Scientist: The target is a conjugal transfer protein from an unclassified Methanosphaera, possibly just one domain: MNSDIINTLFSNIDKIHTTQMGIGRIKRNLKLDLDDGDVVDYCIKRISEYDEVVLKGKNYYIHVDDMIFTVNKNSFTIITAHLK

The starting nanobody is: QVQLVESGGGVVQAGGSLRLSCAASGSTSNILVYAWYRQAPGNVRRLVAAIGAESGKTNYEDSVRGRFTISRDNAENTVSLQMNSLKPEDTAIYYCNVLWLNRALHSAVYSWGQGTQVTVSS

The two are predicted to dock like this:
């Protein structure tokens, strides 16, 4: 795990967000029963509990238990999340 | 709206030990991560150790791994840093830090303590 990658992500944690389309995708993919406003909060909480963070191409891939969050490295947009 | 109070700094001989403590108050149910950072003279502030508030997962800077142990007391909302086998290069101001969730803004926010000096003499 590269500590510079972790430090850069977490120095920008306040910018983590997603789009309305992203909320729908994340809820479907992770099977969440949450209000839309709670989805971002959930994602931030899970990202903070990361097991591993990989920077590949334009995205961070954040592994948390059986989940992977994909976050754009420039905008800090959560593009999607998946179960393994 | 998380307040932090550090204690436990001081002067110690090389090879000695110190235990830093940090008490959190306010909106503590929203804390995601407790951490300790340090800033040595002439250097930038750097992460030393972190612990997930819920998960208990820990991360350490390489230079302190095996010598420092971060722990938290869930009942007292206190995080501690046990520092063993101290070296002169560990001399720094140590800062307690938390990452917490501001639910009104749907964003993560850092709060910082005022810092406590640790000086390790030869």
């Amino acid at each position: 795990m590269n500590s510079d990658i972790i430090n850069t992500l977490f120095s920008n944690i306040d910018k983590i967000h997603t789009t309305q389309m992203g909320i729908g995708r994340i809820k479907r993919n992770l099977k969440l029963d949450l209000d839309d406003g709670d989805v971002v909060d959930y994602c931030i909480k899970r990202i903070s509990e990361y097991d591993e963070v990989v920077l590949k191409g334009k995205n961070y891939y954040i592994h948390v238990d059986d989940m992977i969050f994909t976050v754009n490295k420039n905008s800090f947009t959560i593009i999607t999340a998946h179960l393994k | 709206q998380v307040q932090l109070v550090e204690s436990g700094g001081g002067v110690v001989q090389a090879g000695g030990s110190l235990r830093l403590s940090c008490a959190a108050s306010g909106s503590t149910s929203n804390i995601l991560v407790y951490a300790w950072y340090r800033q040595a003279p002439g250097n930038v502030r750097r992460l030393v150790a972190a612990i997930g508030a819920e998960s208990g997962k820990t991360n350490y800077e390489d230079s302190v791994r095996g010598r420092f142990t971060i722990s938290r007391d869930n009942a007292e909302n206190t995080v501690s840093l046990q520092m063993n086998s101290l070296k002169p290069e560990d001399t720094a101001i140590y800062y307690c830090n938390v990452l917490w969730l501001n639910r009104a803004l749907h964003s993560a926010v850092y709060s910082w303590g005022q810092g406590t000096q640790v000086t390790v003499s030869s």

Numbering sequentially along each chain, where does it sit?

Colleague: On a mostly helical target face, where hydrophobic Phe10, Ile13 and Ile44 are accompanied by acidic Asp41, Glu49 and Asp51. All structures and binding outcomes here are computed predictions, not measurements. Each step alters the template, the best design so far, and only improvements carry forward.

Scientist: Binder Lys57 in CDR2 salt-bridges target Asp51 and hydrogen-bonds to target Glu49's backbone. Binder Leu101 in CDR3 rests against target Asp41 and Ile44. Any binding benefit from K57N/L101N?

Colleague: None, it's a large predicted liability. No reliable pose emerges, so either lost charge or lost packing could be responsible.

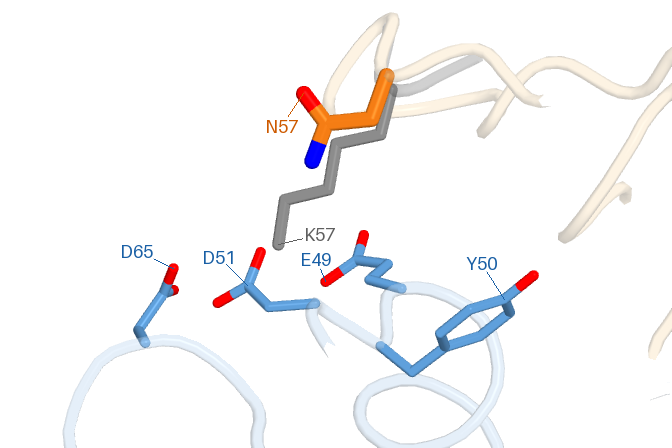
K57N overlaid on the earlier pose, with the old side chain gray, the new orange, and target Glu49, Tyr50, Asp51 and Asp65 blue. Here and below, any dashes link polar atoms that lie close in one sampled model; the text follows the consensus of the predictions, so the two can differ.

Scientist: Should K57R/N102D be avoided? It replaces that same lysine and binder Asn102, which has no stable contact.

Colleague: Yes, predicted binding drops. Binder Arg57 keeps the salt bridge but loses the backbone bond, and Asp102 stays unengaged. That loss, or extra negative charge facing an acidic target, may hurt.

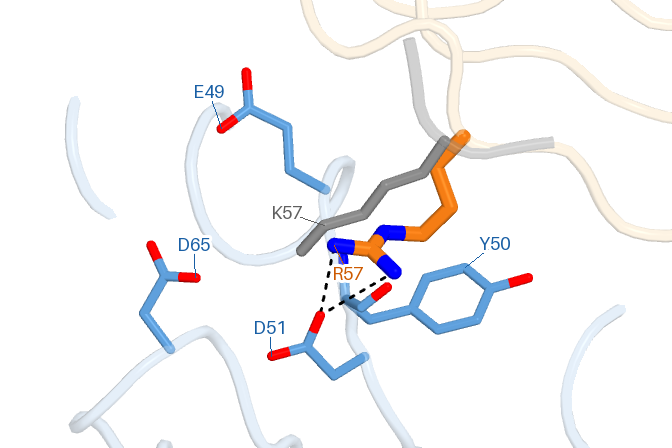
K57R beside target Glu49 and Asp51.

Scientist: Binder Ala108 in CDR3 contacts target Ile13. Is A108G favourable?

Colleague: Yes, it's predicted favourable and joins the template. The glycine makes little contact, but binder His106 gains target Val40, and binder Ser107 hydrogen-bonds to target Asp14's backbone. Added flexibility may let the loop settle.

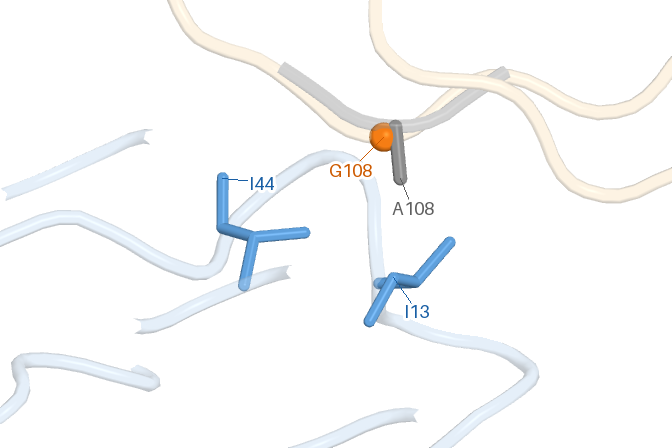
A108G beside target Ile13 and Ile44.

Scientist: Binder Leu32 in CDR1 touches target Ile44, Lys45 and Ser48, while binder Arg103 in CDR3 salt-bridges target Asp41. Any benefit from L32I/R103Y?

Colleague: No predicted benefit, no harm. The isoleucine retains only target Lys45, and the tyrosine lies against target Asp41. New hydrogen bonds from CDR2 may offset the lost salt bridge.

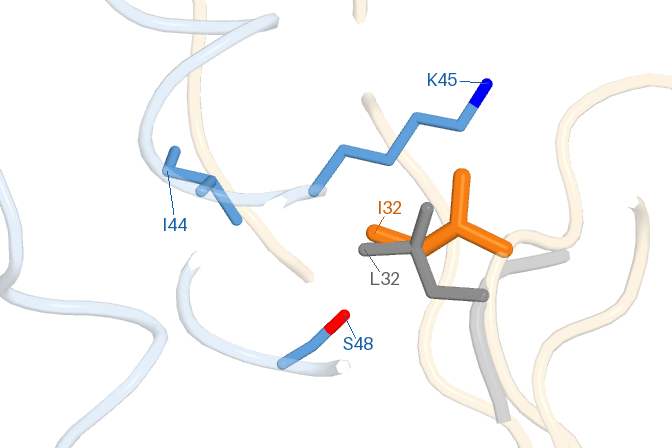
L32I beside target Ile44, Lys45 and Ser48.

Scientist: Binder Ser107 has that bond to target Asp14's backbone. Should S107K be avoided?

Colleague: No, it boosts predicted binding and enters the template. The lysine only grazes target Asp14 and Ile44, so contacts don't explain the gain. Longer-range attraction to the acidic surface might.

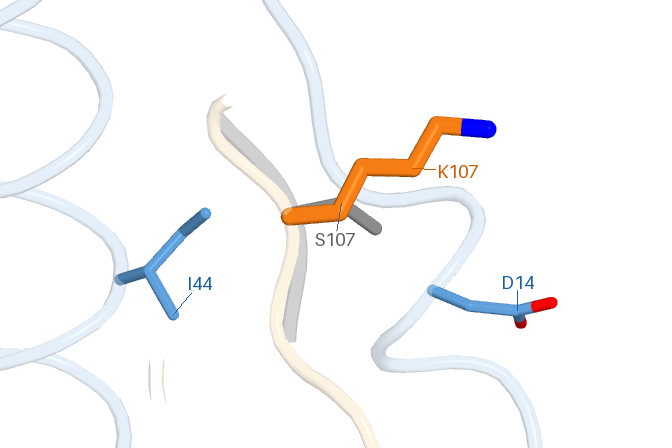
S107K beside target Asp14 and Ile44.

Scientist: Binder Leu99 in CDR3 meets target Ile13, and binder Leu101 meets target Asp41 and Ile44. Is L99R/L101I favourable?

Colleague: No, it's predicted unfavourable. Those contacts persist, and the arginine adds target Phe10. Charge on a hydrophobic patch may be costly, though isoleucine's different branching could also matter.

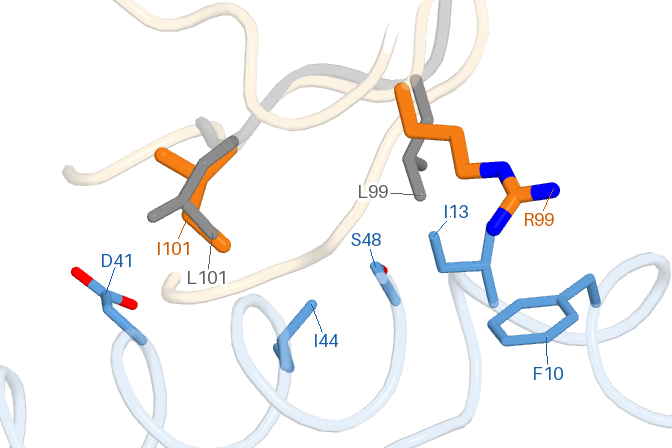
L99R/L101I beside target Phe10, Ile13, Asp41 and Ile44.

Scientist: Binder Val33 in CDR1 just brushes target Ser48, and binder Leu99 contacts target Ile13. Any benefit from V33Y/L99N?

Colleague: None, it's a predicted liability. The tyrosine reaches target Phe10, Ser48 and Tyr50, and the asparagine keeps target Ile13, but the pose moves and binder Lys57 loses its backbone bond. Either bulk or polarity could be to blame.

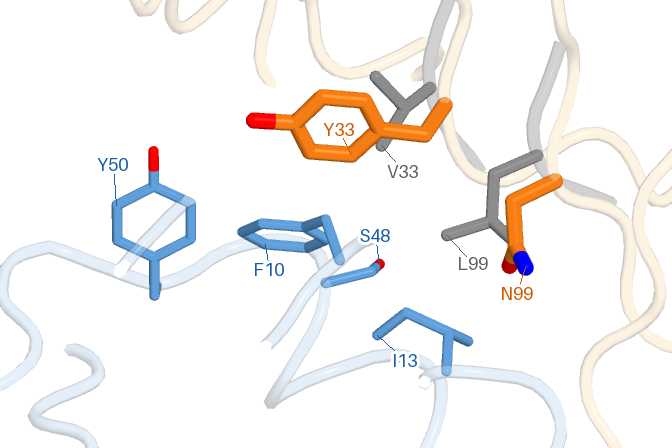
V33Y/L99N beside target Phe10, Ile13, Ser48 and Tyr50.

Scientist: Should L99Y, alone at that contact with target Ile13, be avoided?

Colleague: Yes, predicted binding drops sharply. The tyrosine touches target Ile13 and Ile44, but the binder repositions, suggesting the ring doesn't fit where leucine does.

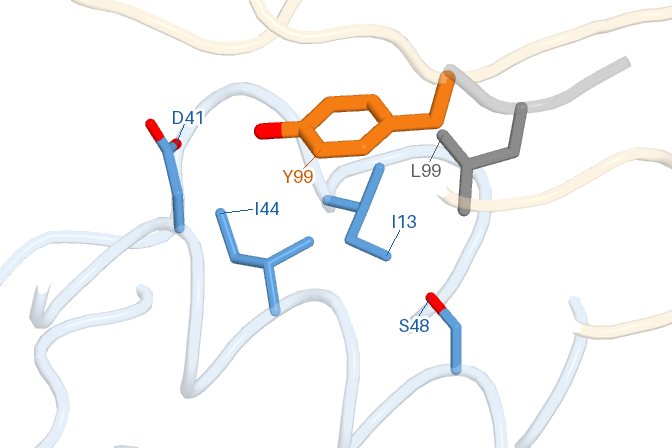
L99Y beside target Ile13 and Ile44.

Scientist: Binder Ser55 in CDR2 sits against target Glu49. Is S55N favourable?

Colleague: It's predicted neutral. The asparagine hardly reaches that glutamate, and binder Lys57 switches its backbone bond to target Tyr50, perhaps an even trade.

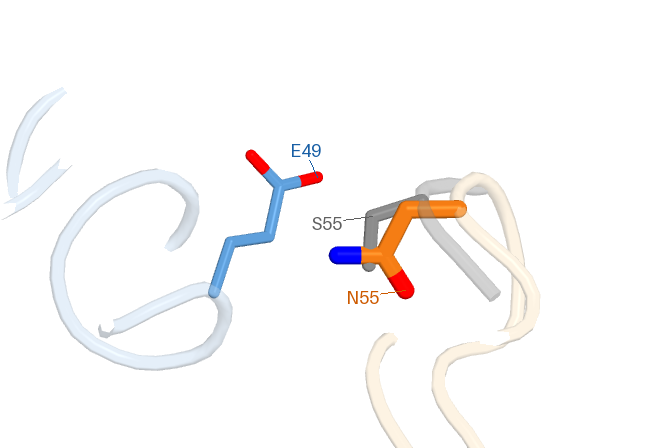
S55N beside target Glu49.

Scientist: Any benefit from L99S/L101M, replacing the leucines against target Ile13, Asp41 and Ile44?

Colleague: None, modelled binding weakens. The methionine keeps target Asp41 and Ile44, while the serine scarcely reaches target Ile13. Lost hydrophobic packing is plausible, but neither change is isolated.

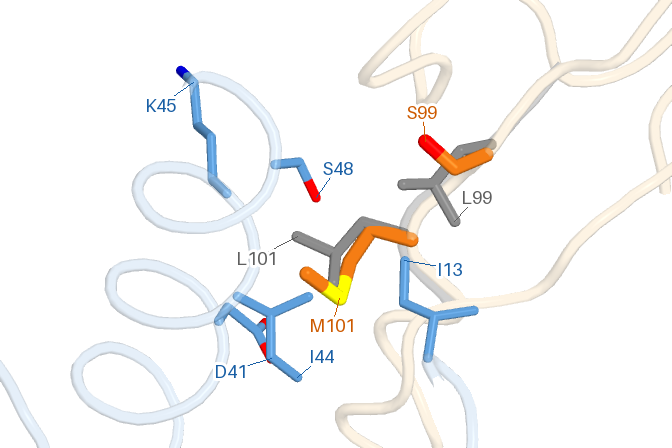
L99S/L101M beside target Ile13, Asp41 and Ile44.

Scientist: Binder Leu32 now touches target Lys45 and Ser48. Binder His106 in CDR3 nestles against target Gly37, Val40 and Asp41, hydrogen-bonding to the glycine's backbone and the aspartate. Should L32M/H106F be avoided?

Colleague: Yes, predicted binding falls steeply. The methionine moves to target Asp41 and Ile44, and the phenylalanine keeps only target Gly37. Its ring cannot make histidine's hydrogen bonds, a likely cost, although the methionine may contribute.

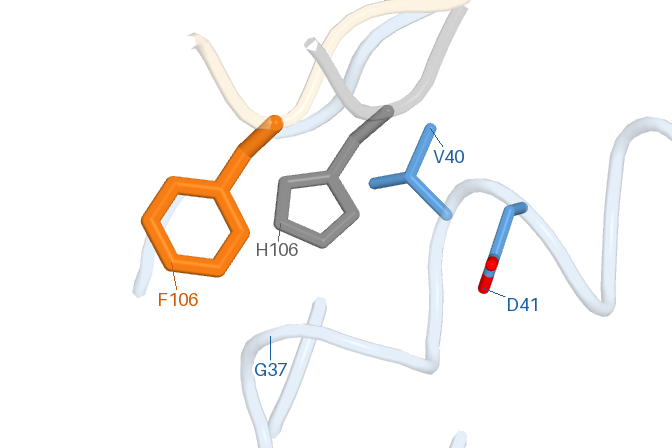
H106F beside target Gly37, Val40 and Asp41.

Scientist: Binder Tyr110 in CDR3 lies against target Phe10 and Ile13 and hydrogen-bonds to the former's backbone. Is Y110F favourable?

Colleague: No, it's predicted unfavourable. The ring leaves target Phe10 and contacts target Ile13 and Asp14. Perhaps an aromatic ring sits poorly here without its anchoring hydroxyl.

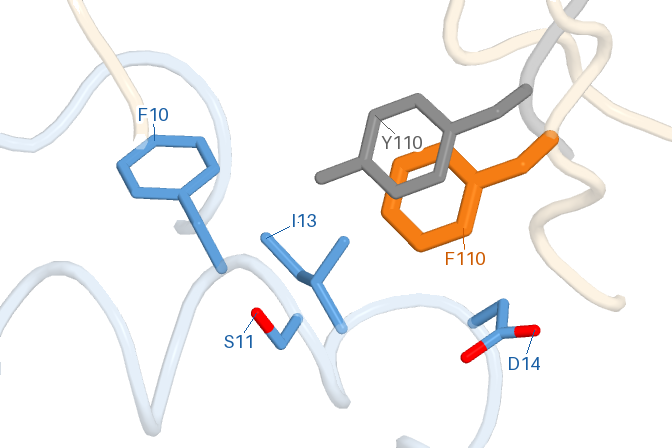
Y110F beside target Phe10, Ile13 and Asp14.

Scientist: Any benefit from Y110L, replacing the same tyrosine?

Colleague: Neither benefit nor harm is predicted. The leucine keeps only target Ile13, so neither the ring nor the hydrogen bond seems essential. Contacts don't explain why it fares better than phenylalanine.

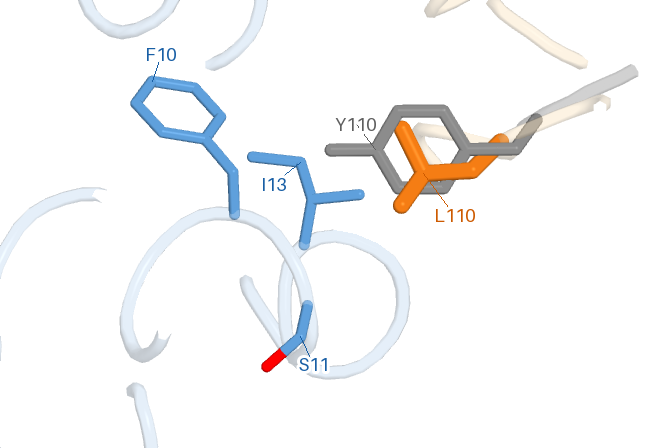
Y110L beside target Phe10, Ser11 and Ile13.

Scientist: Binder Leu101 rests on target Asp41 and Ile44. Should L101K be avoided?

Colleague: Yes, predicted binding drops greatly. The lysine salt-bridges target Asp38 and Asp41 but abandons target Ile44, and the pose changes. Charge pairs apparently cannot replace that hydrophobic contact.

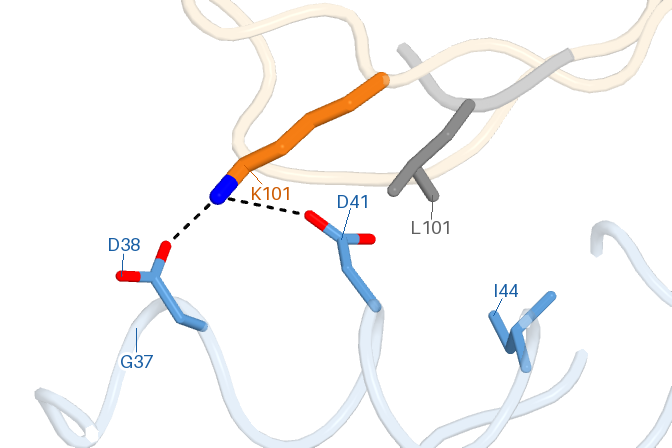
L101K beside target Asp38, Asp41 and Ile44.

Scientist: Binder Leu32 touches target Lys45 and Ser48, and binder Tyr110 touches target Phe10 and Ile13. Is L32I/Y110N favourable?

Colleague: Yes, it's predicted favourable, and both join the template. The isoleucine meets target Ile44 and Lys45, the asparagine preserves the bond to target Phe10's backbone, and the binder framework gains hydrogen bonds to target Ser3 and Asn7. The pair may seat the binder better, but neither earns credit alone.

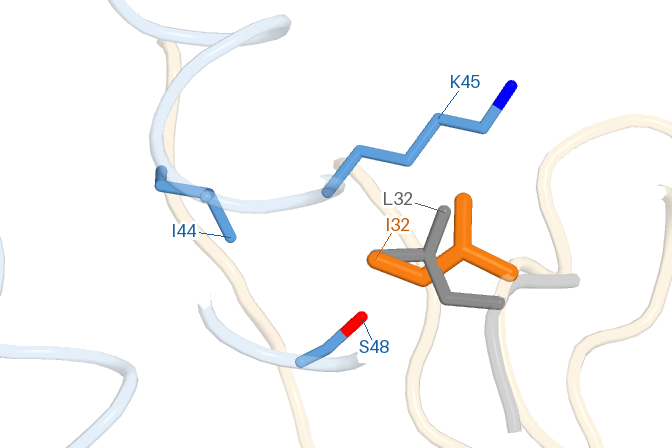
L32I beside target Ile44, Lys45 and Ser48.

Scientist: Binder Lys57 contacts target Glu49, bonds to its backbone and salt-bridges target Asp51. Any benefit from K57I?

Colleague: None, it's a predicted liability. The isoleucine only skims target Glu49 and can make neither polar interaction, which probably explains the decline.

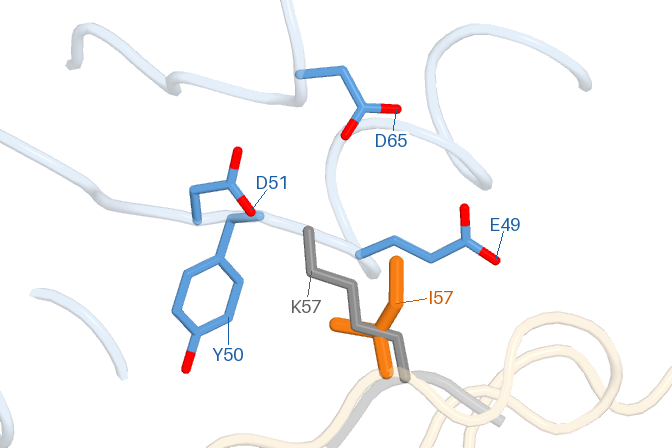
K57I beside target Glu49 and Asp51.

Scientist: Binder Val33 now rests against target Ser48. Should V33I be avoided?

Colleague: Not necessarily; it's predicted neutral. The isoleucine keeps that contact, and its extra carbon seems to add little.

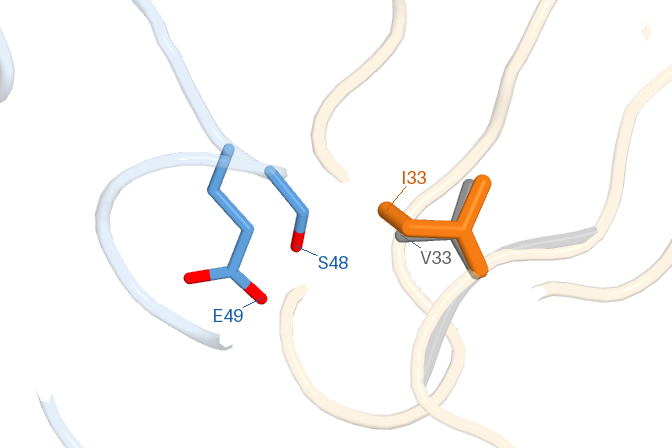
V33I beside target Ser48 and Glu49.

Scientist: Which design is best overall?

Colleague: The one carrying L32I/S107K/A108G/Y110N, with a confidently modelled interface and far better predicted binding than the start: QVQLVESGGGVVQAGGSLRLSCAASGSTSNIIVYAWYRQAPGNVRRLVAAIGAESGKTNYEDSVRGRFTISRDNAENTVSLQMNSLKPEDTAIYYCNVLWLNRALHKGVNSWGQGTQVTVSS

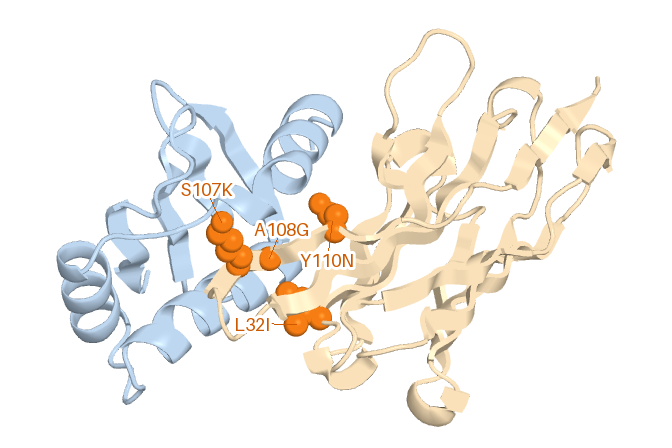
The final complex, target pale blue and binder pale orange, with side chains that differ from the start as orange spheres.

Scientist: What does this target want from a binder?

Colleague: The predictions favour a hydrophobic centre with polar anchors around it. Binder Leu99 and Leu101 cover target Ile13 and Ile44, and every variant replacing either fares worse. Binder Lys57 engages both target Asp51 and target Glu49's backbone. Binder His106 hydrogen-bonds to target Gly37 and Asp41, though its importance is inferred from a paired change.

They also favour glycine at binder position 108, lysine at 107, and isoleucine at 32 together with asparagine at 110. Binder positions 33 and 55 tolerate modest substitutions. They argue against a bulky ring at 99, lysine at 101, a hydrophobic replacement at 57 and phenylalanine at 110. Extra contacts, even salt bridges, bring no predicted gain here when the central leucines are lost.